Editing an antibody Fv against an RlmN N-terminal domain-containing protein

The target is dual-specificity RNA methyltransferase RlmN N-terminal domain-containing protein.

Target sequence, whose residues carry no prefix: MLSAKKQNLLGLSRAKLNTLFNELGEKSFRADQVMKWIHQRGVTDIDAMTDISKSLREILKERTEIRLPKIVEDFPFQRWKLQVDHRS

Starting Fv, with heavy (H:) and light (L:) chains each numbered sequentially: VH: EVQLQQSGVELVRAGSSVKMSCKASGYTSTVYAINWVKQRPGQGLEWIGYNVPYNGYTTYNEKFKGKTTLTVDKSSNTAYMQLRSLTSEDSAVYFCARGELFFGKSFFDYWGQGTTLTVSS VL: DIQMTQIPSSLSASLGDRVSISCRASQDIGNSLNWYQQKPDGTIKLLIYFASNLQSGVPSRFSGSGSGTDYSLTISNLEQEDIATYFCQQYYGGRSTFGGGTKLEIK

Here is the predicted structure of the unmutated complex.
Amino acid sequence: MLSAKKQNLLGLSRAKLNTLFNELGEKSFRADQVMKWIHQRGVTDIDAMTDISKSLREILKERTEIRLPKIVEDFPFQRWKLQVDHRS
Amino acid sequence: EVQLQQSGVELVRAGSSVKMSCKASGYTSTVYAINWVKQRPGQGLEWIGYNVPYNGYTTYNEKFKGKTTLTVDKSSNTAYMQLRSLTSEDSAVYFCARGELFFGKSFFDYWGQGTTLTVSS
Amino acid sequence: DIQMTQIPSSLSASLGDRVSISCRASQDIGNSLNWYQQKPDGTIKLLIYFASNLQSGVPSRFSGSGSGTDYSLTISNLEQEDIATYFCQQYYGGRSTFGGGTKLEIK
């Protein structure tokens, strides 16, 4: 391994993600799209975000990752959190 | 090694346009923006704007918005700055500099050697 | 726009001296402050980023400090190669402005 440390998208606020996208010239709704994939659809593979352009997915893969914390057998809390946060 | 190689000295007449280049090498990531900075003789540095090679996005210091056009050719990894309607106030050294996008890293870690523009009447 | 006031505009010192250059921002910039060196031949390099972080390859006699609106670059044990003009730069809110510069000469 020994790639540069990547920013974990899990745990970024919508506001921080939107700021990063604006520096690239991306529209603000891109942050909403990514947040929905992660938090509502439970995706951990950036390439599965098919409404995000291929070129933007490559940028995200270079500098970011989706790293879940270790999960103990407390299944319902994690699933509930992912299902409820659909407004953001 | 990272290098930003700028085009050579420009001597042009007032009223014309000029296009200068900044060729980047030694890195392949598209998360870096190319920034442009003006330095008039005996004066400090003025930030002009940046462009993003990934999608061609540009942002400008408002002072330069009507004066400049920033573009990028991704296939050659070369950024360009065009200055139009040249006057003596445009005579300066123009630098390009690499700045990392994402995650708030807004420092210029590598600079080109500068392009000297002289505008004659 | 955030204005950067850099003092002094010029400075003359002896080899081995310690000098400091200050920059004041017109508002709190949250340590988004960098320092650059421009050699007499015109080449520019980064010295300090994010107020106090030393860029790789820069001698440890250079240091940055400050917070909020007030920032300093300190050069200890001055050497002949330190003849240059020094600039601070703020980057807050996606826009950049530079201080007016400090020309350093060594006797």
């Amino acid at each position: 391994m020994l790639s540069a440390k990547k920013q974990n998208l899990l745990g970024l606020s919508r506001a921080k993600l939107n700021t990063l996208f604006n520096e690239l010239g991306e529209k603000s709704f891109r942050a909403d799209q990514v947040m929905k994939w992660i938090h509502q659809r439970g995706v951990t593979d950036i390439d599965a975000m098919t409404d995000i352009s291929k070129s933007l997915r490559e940028i995200l893969k270079e500098r970011t990752e989706i790293r879940l914390p270790k999960i103990v057998e407390d299944f319902p809390f994690q699933r509930w959190k992912l299902q409820v946060d659909h407004r953001s | 090694e990272v290098q930003l190689q700028q085009s050579g000295v420009e001597l042009v007449r007032a009223g014309s346009s000029v296009k200068m280049s900044c060729k980047a090498s030694g890195y392949t990531s598209t998360v870096y923006a190319i920034n442009w900075v003006k330095q008039r003789p005996g004066q400090g540095l003025e930030w002009i704007g940046y462009n993003v090679p990934y999608n061609g996005y540009t942002t400008y210091n408002e002072k330069f918005k009507g004066k400049t056009t920033l573009t990028v050719d991704k296939s050659s990894n070369t950024a360009y700055m065009q200055l139009r309607s040249l006057t003596s106030e445009d005579s300066a050294v123009y630098f390009c500099a690499r700045g990392e996008l994402f995650f708030g890293k807004s420092f210029f870690d590598y600079w080109g050697q500068g392009t000297t523009l002289t505008v004659s009447s | 726009d955030i204005q950067m006031t850099q003092i002094p505009s010029s400075l003359s010192a002896s080899l081995g001296d310690r000098v400091s250059i200050s920059c004041r921002a017109s508002q709190d910039i949250g340590n988004s402050l960098n320092w650059y060196q421009q050699k007499p031949d015109g080449t520019i390099k980064l010295l300090i980023y994010f107020a106090s972080n030393l860029q790789s390859g820069v001698p440890s006699r250079f240091s940055g400090s400050g917070s909020g609106t007030d920032y300093s670059l300190t050069i200890s044990n001055l050497e002949q190669e330190d003849i240059a003009t020094y600039f601070c730069q703020q980057y807050y809110g996606g826009r950049s402005t530079f201080g007016g510069g400090t020309k350093l000469e060594i006797k």

Every structure here is modelled, and every binding outcome is a prediction from that model rather than a measurement.

Variant 1. H:Y50F/L:Y91F in the binder is predicted to weaken binding relative to the starting Fv, which remains the parent sequence. H:Tyr50 hydrogen-bonds to the target's Glu23 backbone, while L:Tyr91 has no stable contact. The variant cannot be placed reliably, but losing the H:Tyr50 hydroxyl is a plausible cause.

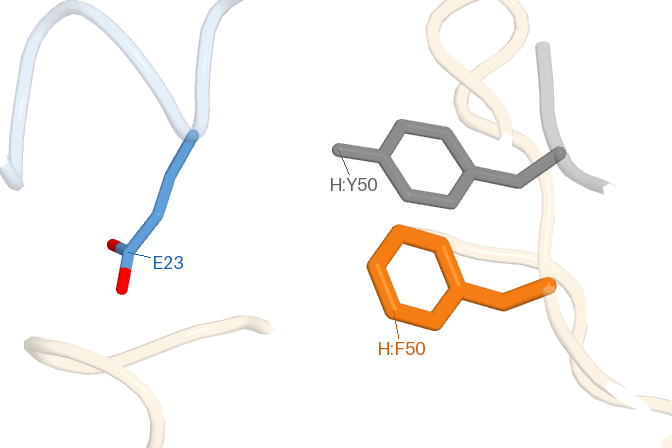
H:Y50F beside Glu23, with the old side chain gray, the new one orange and the target blue. In every panel, a dashed line is a polar contact in that particular model; some don't hold up in repeat predictions, and the text doesn't count them.

Variant 2. The H:S29R/L:Y91K variant is expected to bind about as tightly as the parent sequence, which stays. H:Arg29 replaces serine's hydrogen bond to Glu62 with packing and a salt bridge, and L:Lys91 finds no steady partner. An added charge pair need not bring a gain.

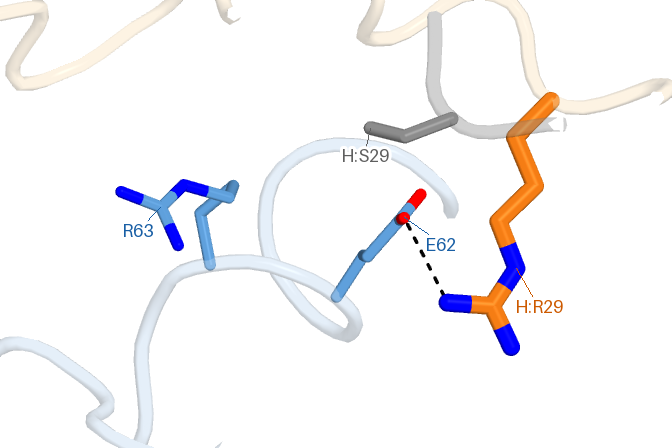
H:S29R beside Glu62 and Arg63.

Variant 3. Relative to the parent sequence, H:N55M/H:F102L is predicted to bind worse. In the parent, H:Asn55 hydrogen-bonds to the Leu24 backbone, and H:Phe102 lies against Leu20, Phe21, Leu24 and Leu60. Losing either the amide or the broad ring could matter, but the variant's placement is uncertain.

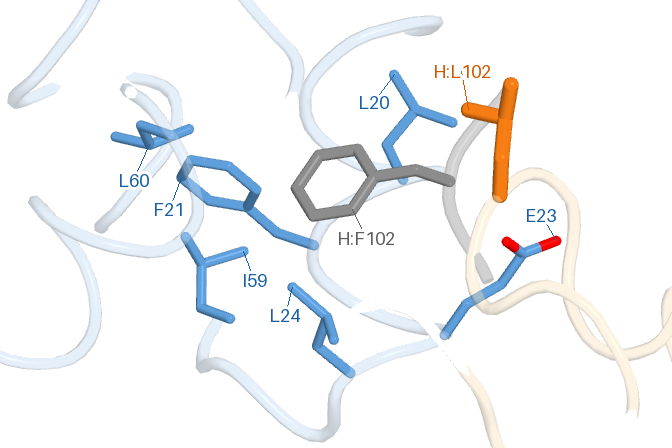
H:F102L overlaid on the parent pose, with Leu20, Phe21, Leu24 and Leu60.

Variant 4. H:F102Y/L:Y91R/L:G94K greatly strengthens predicted binding and becomes the parent sequence. H:Tyr102 leaves phenylalanine's hydrophobic patch for Arg63. Two previously idle light-chain positions engage: L:Arg91 forms a salt bridge with Glu23, and L:Lys94 rests against Asn22 and Glu23. H:Thr30 and H:Val31 also gain hydrogen bonds to Glu62 and Arg63, respectively. Positive charge near Glu23 plausibly helps, though no edit is isolated.

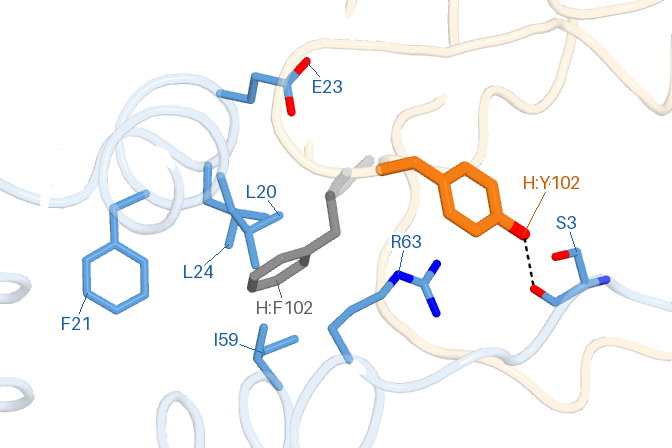
H:F102Y among Leu20, Phe21, Leu24 and Arg63.

Variant 5. The H:Y57V/L:K94R variant is computed to bind far less tightly than the parent sequence. The shorter H:Val57 keeps Gly25 but loses Leu24, and L:Arg94 only grazes Asn22 and Glu23. Hydrogen bonds from H:Tyr50 and H:Gly104 to Glu23 disappear too, suggesting that this whole patch loosens.

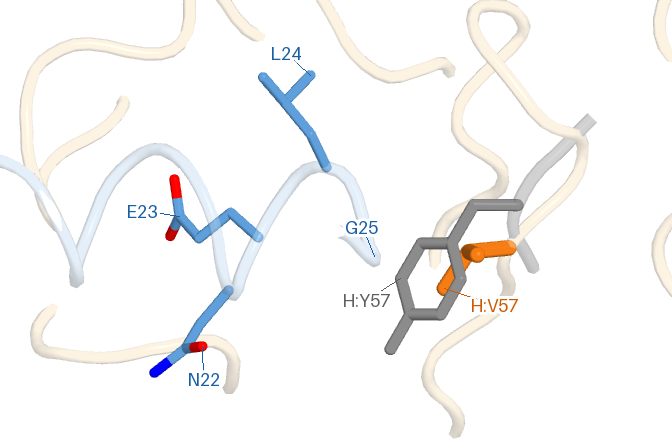
H:Y57V beside Asn22, Glu23, Leu24 and Gly25.

Variant 6. Against the parent sequence, H:S29T/H:F103L is expected to bind far worse. In the parent, H:Ser29 hydrogen-bonds to Glu62, while H:Phe103 contacts Gln7, Lys16, Leu20, Arg63 and Thr64. No dependable model of the new complex emerges, but leucine may fill the ring's site poorly.

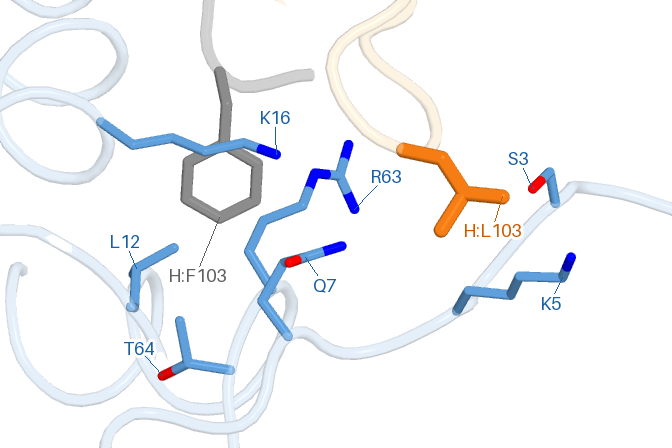
H:F103L overlaid on the parent pose, with Gln7, Lys16, Arg63 and Thr64.

Variant 7. H:Y102L/H:F103Q/H:G104N weakens predicted binding. H:Leu102 keeps Arg63 and adds Leu20 and Leu24, but polar H:Gln103 merely brushes Leu20. H:Asn104 hydrogen-bonds to Lys16, whereas glycine's backbone bonds to Glu23. The binder shifts, and H:Thr30 and H:Val31 lose their hydrogen bonds. The extra leucine packing apparently cannot cover these losses.

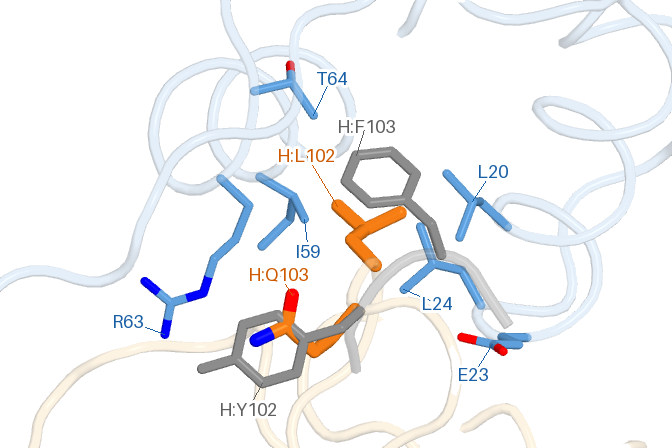
H:F103Q/H:Y102L near Leu20, Leu24 and Arg63, with the parent overlaid on the new pose.

Variant 8. The H:T28L/H:Y54V/H:N55R variant is modelled as binding less tightly than the parent sequence. H:Arg55 trades asparagine's bond to the Leu24 backbone for packing, a Glu26 salt bridge and a Ser55 hydrogen bond. However, H:Val54 keeps only Ile59, giving up tyrosine's contacts with Leu24, Glu26 and Ser55, and H:Leu28 loses a faint Glu62 contact. H:Val52 and H:Leu101 also release Leu24, which may help outweigh arginine's gains.

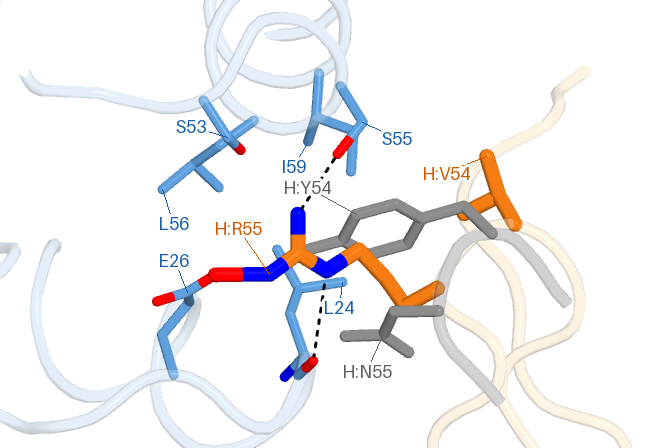
H:N55R/H:Y54V among Leu24, Glu26, Ser55 and Ile59.

Variant 9. Relative to the parent sequence, H:S29V/H:N55T/H:F103N is predicted to bind far worse. Its pose is unresolved, so any explanation rests on the parent's contacts. Valine lacks the hydroxyl that bonds to Glu62, threonine may miss the Leu24 backbone, and small, polar asparagine is unlikely to replace H:Phe103's extensive packing.

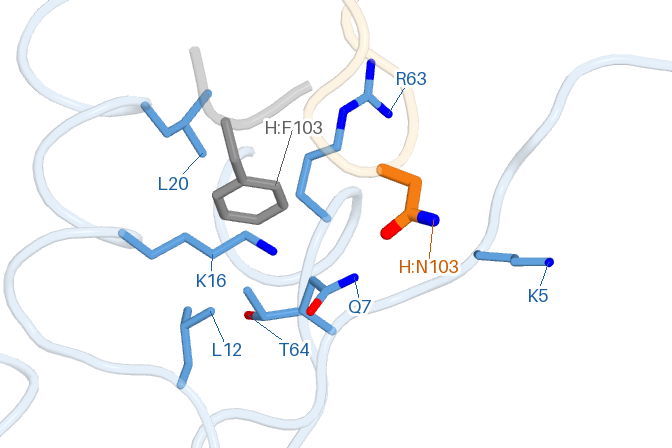
H:F103N overlaid on the parent pose, with Gln7, Lys16, Leu20 and Arg63.

Variant 10. H:T30L/H:E100L strengthens predicted binding and becomes the parent sequence. H:Leu30 exchanges hydrogen bonds to Glu62 for packing against Ser55 and Ile59. H:Leu100 gives up the Arg63 salt bridge and lies against Ser3 and Arg63. Meanwhile H:Tyr102, H:Phe107 and L:Phe50 gain contact with Leu2. The added nonpolar contact seems to repay the lost polar bonds.

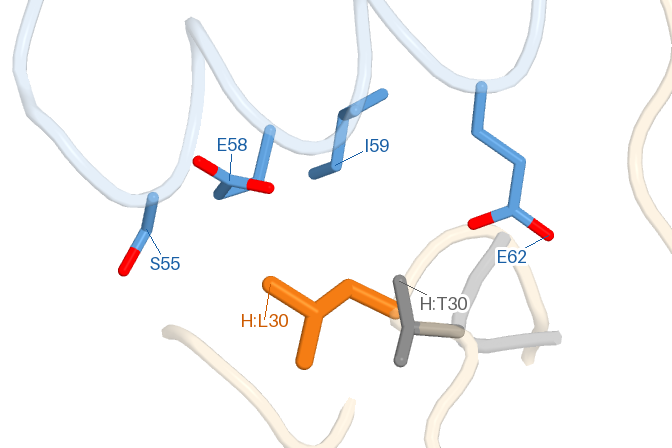
H:T30L beside Ser55, Glu58, Ile59 and Glu62.

Variant 11. The H:S29E/H:Y57H variant is expected to bind more tightly than the parent sequence, and replaces it. H:His57 retains both Leu24 and Gly25, unlike valine, suggesting that a ring suits this position. H:Glu29 loses serine's hydrogen bond and scarcely meets Glu62, which now bonds to the backbones of H:Leu30 and H:Val31. H:Leu30 moves its packing to Glu58. This rearrangement may explain a gain that the edited side chains' own contacts do not.

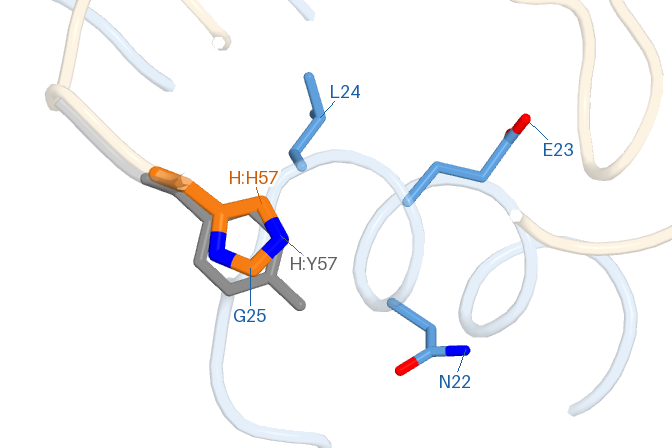
H:Y57H beside Asn22, Glu23, Leu24 and Gly25.

Variant 12. Compared with the parent sequence, H:T28S/H:L30R/H:Y102R is predicted to bind far worse. In the parent, H:Thr28 skims Glu62, H:Leu30 contacts Glu58, and H:Tyr102 lies against Leu2 and Arg63. H:Arg102 could be repelled by Arg63, but without a trustworthy pose this remains conjecture.

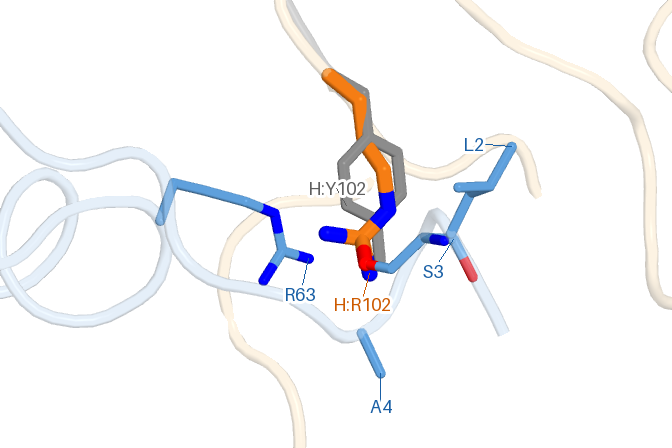
H:Y102R beside Leu2, Ser3, Ala4 and Arg63.

Variant 13. H:Y50S/H:H57R/L:K94Y greatly weakens computed binding. H:Ser50, presumably too short, loses the bond to the Glu23 backbone. H:Arg57 abandons Leu24 and Gly25 for a hydrogen bond to the Asn22 backbone, while L:Tyr94 keeps lysine's partners without its charge. H:Leu101 and H:Phe103 also lose contacts, so the damage appears to spread beyond the edits.

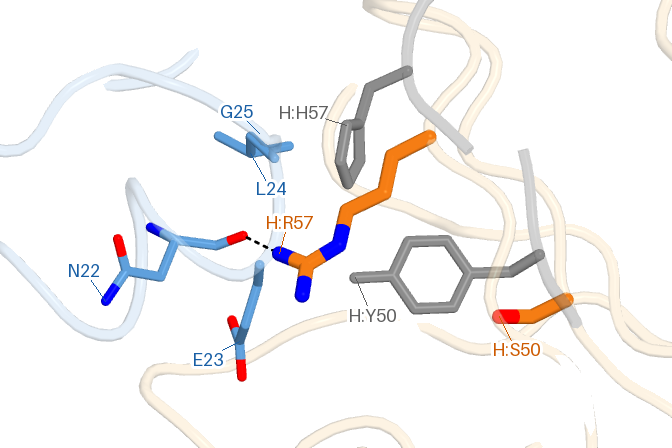
H:H57R/H:Y50S beside Asn22, Glu23, Leu24 and Gly25.

Variant 14. The H:L101P/H:K105F/H:F107P variant is predicted to bind far less tightly than the parent sequence. In the parent, H:Leu101 touches Glu23 and Leu24 and bonds to Arg63 through its backbone, H:Lys105 grazes Glu23, and H:Phe107 contacts Leu2. The variant has no reliable placement; two prolines may distort this heavily engaged CDR-H3 loop.

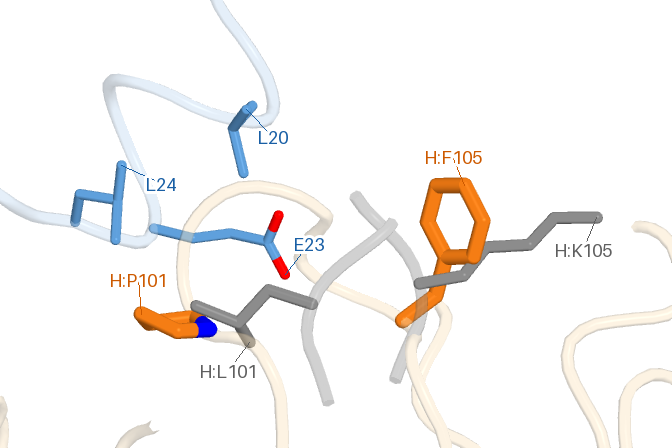
H:L101P/H:K105F overlaid on the parent pose, with Leu20, Glu23 and Leu24.

Variant 15. Relative to the parent sequence, L:F50R/L:R91K is expected to bind far worse. L:Lys91 preserves the Glu23 salt bridge, but L:Arg50 loses Leu2 and hardly reaches Ser3. H:Tyr102 and H:Phe107 also leave Leu2. Breaking this aromatic cluster is the likelier cause, and new hydrogen bonds to Gln7 and Glu23 apparently do not compensate.

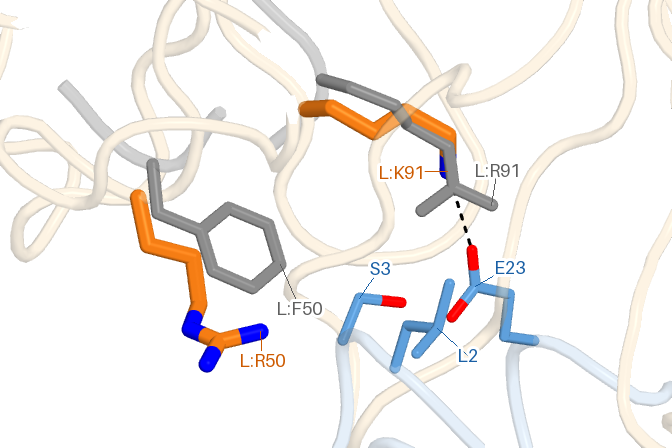
L:R91K/L:F50R with Leu2, Ser3 and Glu23.

The best design is variant 11, which carries H:S29E/H:T30L/H:Y57H/H:E100L/H:F102Y/L:Y91R/L:G94K. Its interface is modelled with confidence, and its predicted binding is far better than that of the starting Fv.

Final sequence: VH: EVQLQQSGVELVRAGSSVKMSCKASGYTELVYAINWVKQRPGQGLEWIGYNVPYNGHTTYNEKFKGKTTLTVDKSSNTAYMQLRSLTSEDSAVYFCARGLLYFGKSFFDYWGQGTTLTVSS VL: DIQMTQIPSSLSASLGDRVSISCRASQDIGNSLNWYQQKPDGTIKLLIYFASNLQSGVPSRFSGSGSGTDYSLTISNLEQEDIATYFCQQRYGKRSTFGGGTKLEIK

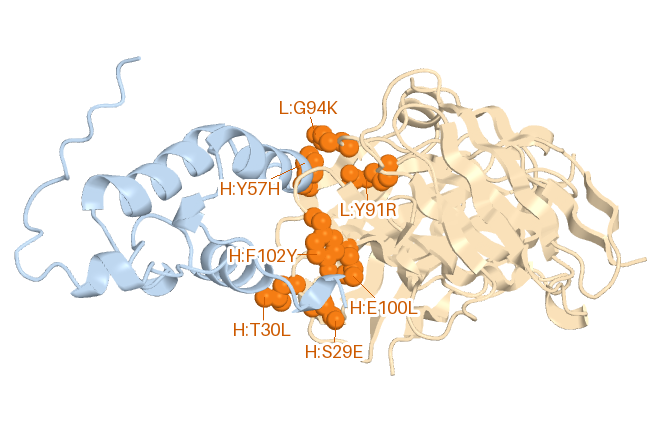
The final complex, with the target pale blue, the binder pale orange and side chains that differ from the start as orange spheres.

The predictions favor aromatic and nonpolar packing from CDR-H3. H:Phe103 fills a site lined by Gln7, Leu12, Lys16, Leu17, Leu20, Arg63 and Thr64, and H:Leu101 covers Leu24. The rings of H:Tyr102 and H:Phe107 join L:Tyr49 and L:Phe50 around Leu2.

Along Asn22 to Glu26, they favor positive side chains in L:Arg91 and L:Lys94, hydrogen bonding from H:Tyr50, H:Tyr54, H:Asn55 and the H:Gly104 backbone, and a ring such as H:His57. Glu62 and Arg63 can be served by backbone hydrogen bonds and packing from H:Leu30 and H:Val31, without salt bridges.

Because the edits come in groups, these preferences are inferences. The predictions argue against shrinking the rings at H:50, H:54, H:57 and H:103, putting arginine into the cluster around Leu2, and introducing prolines into CDR-H3.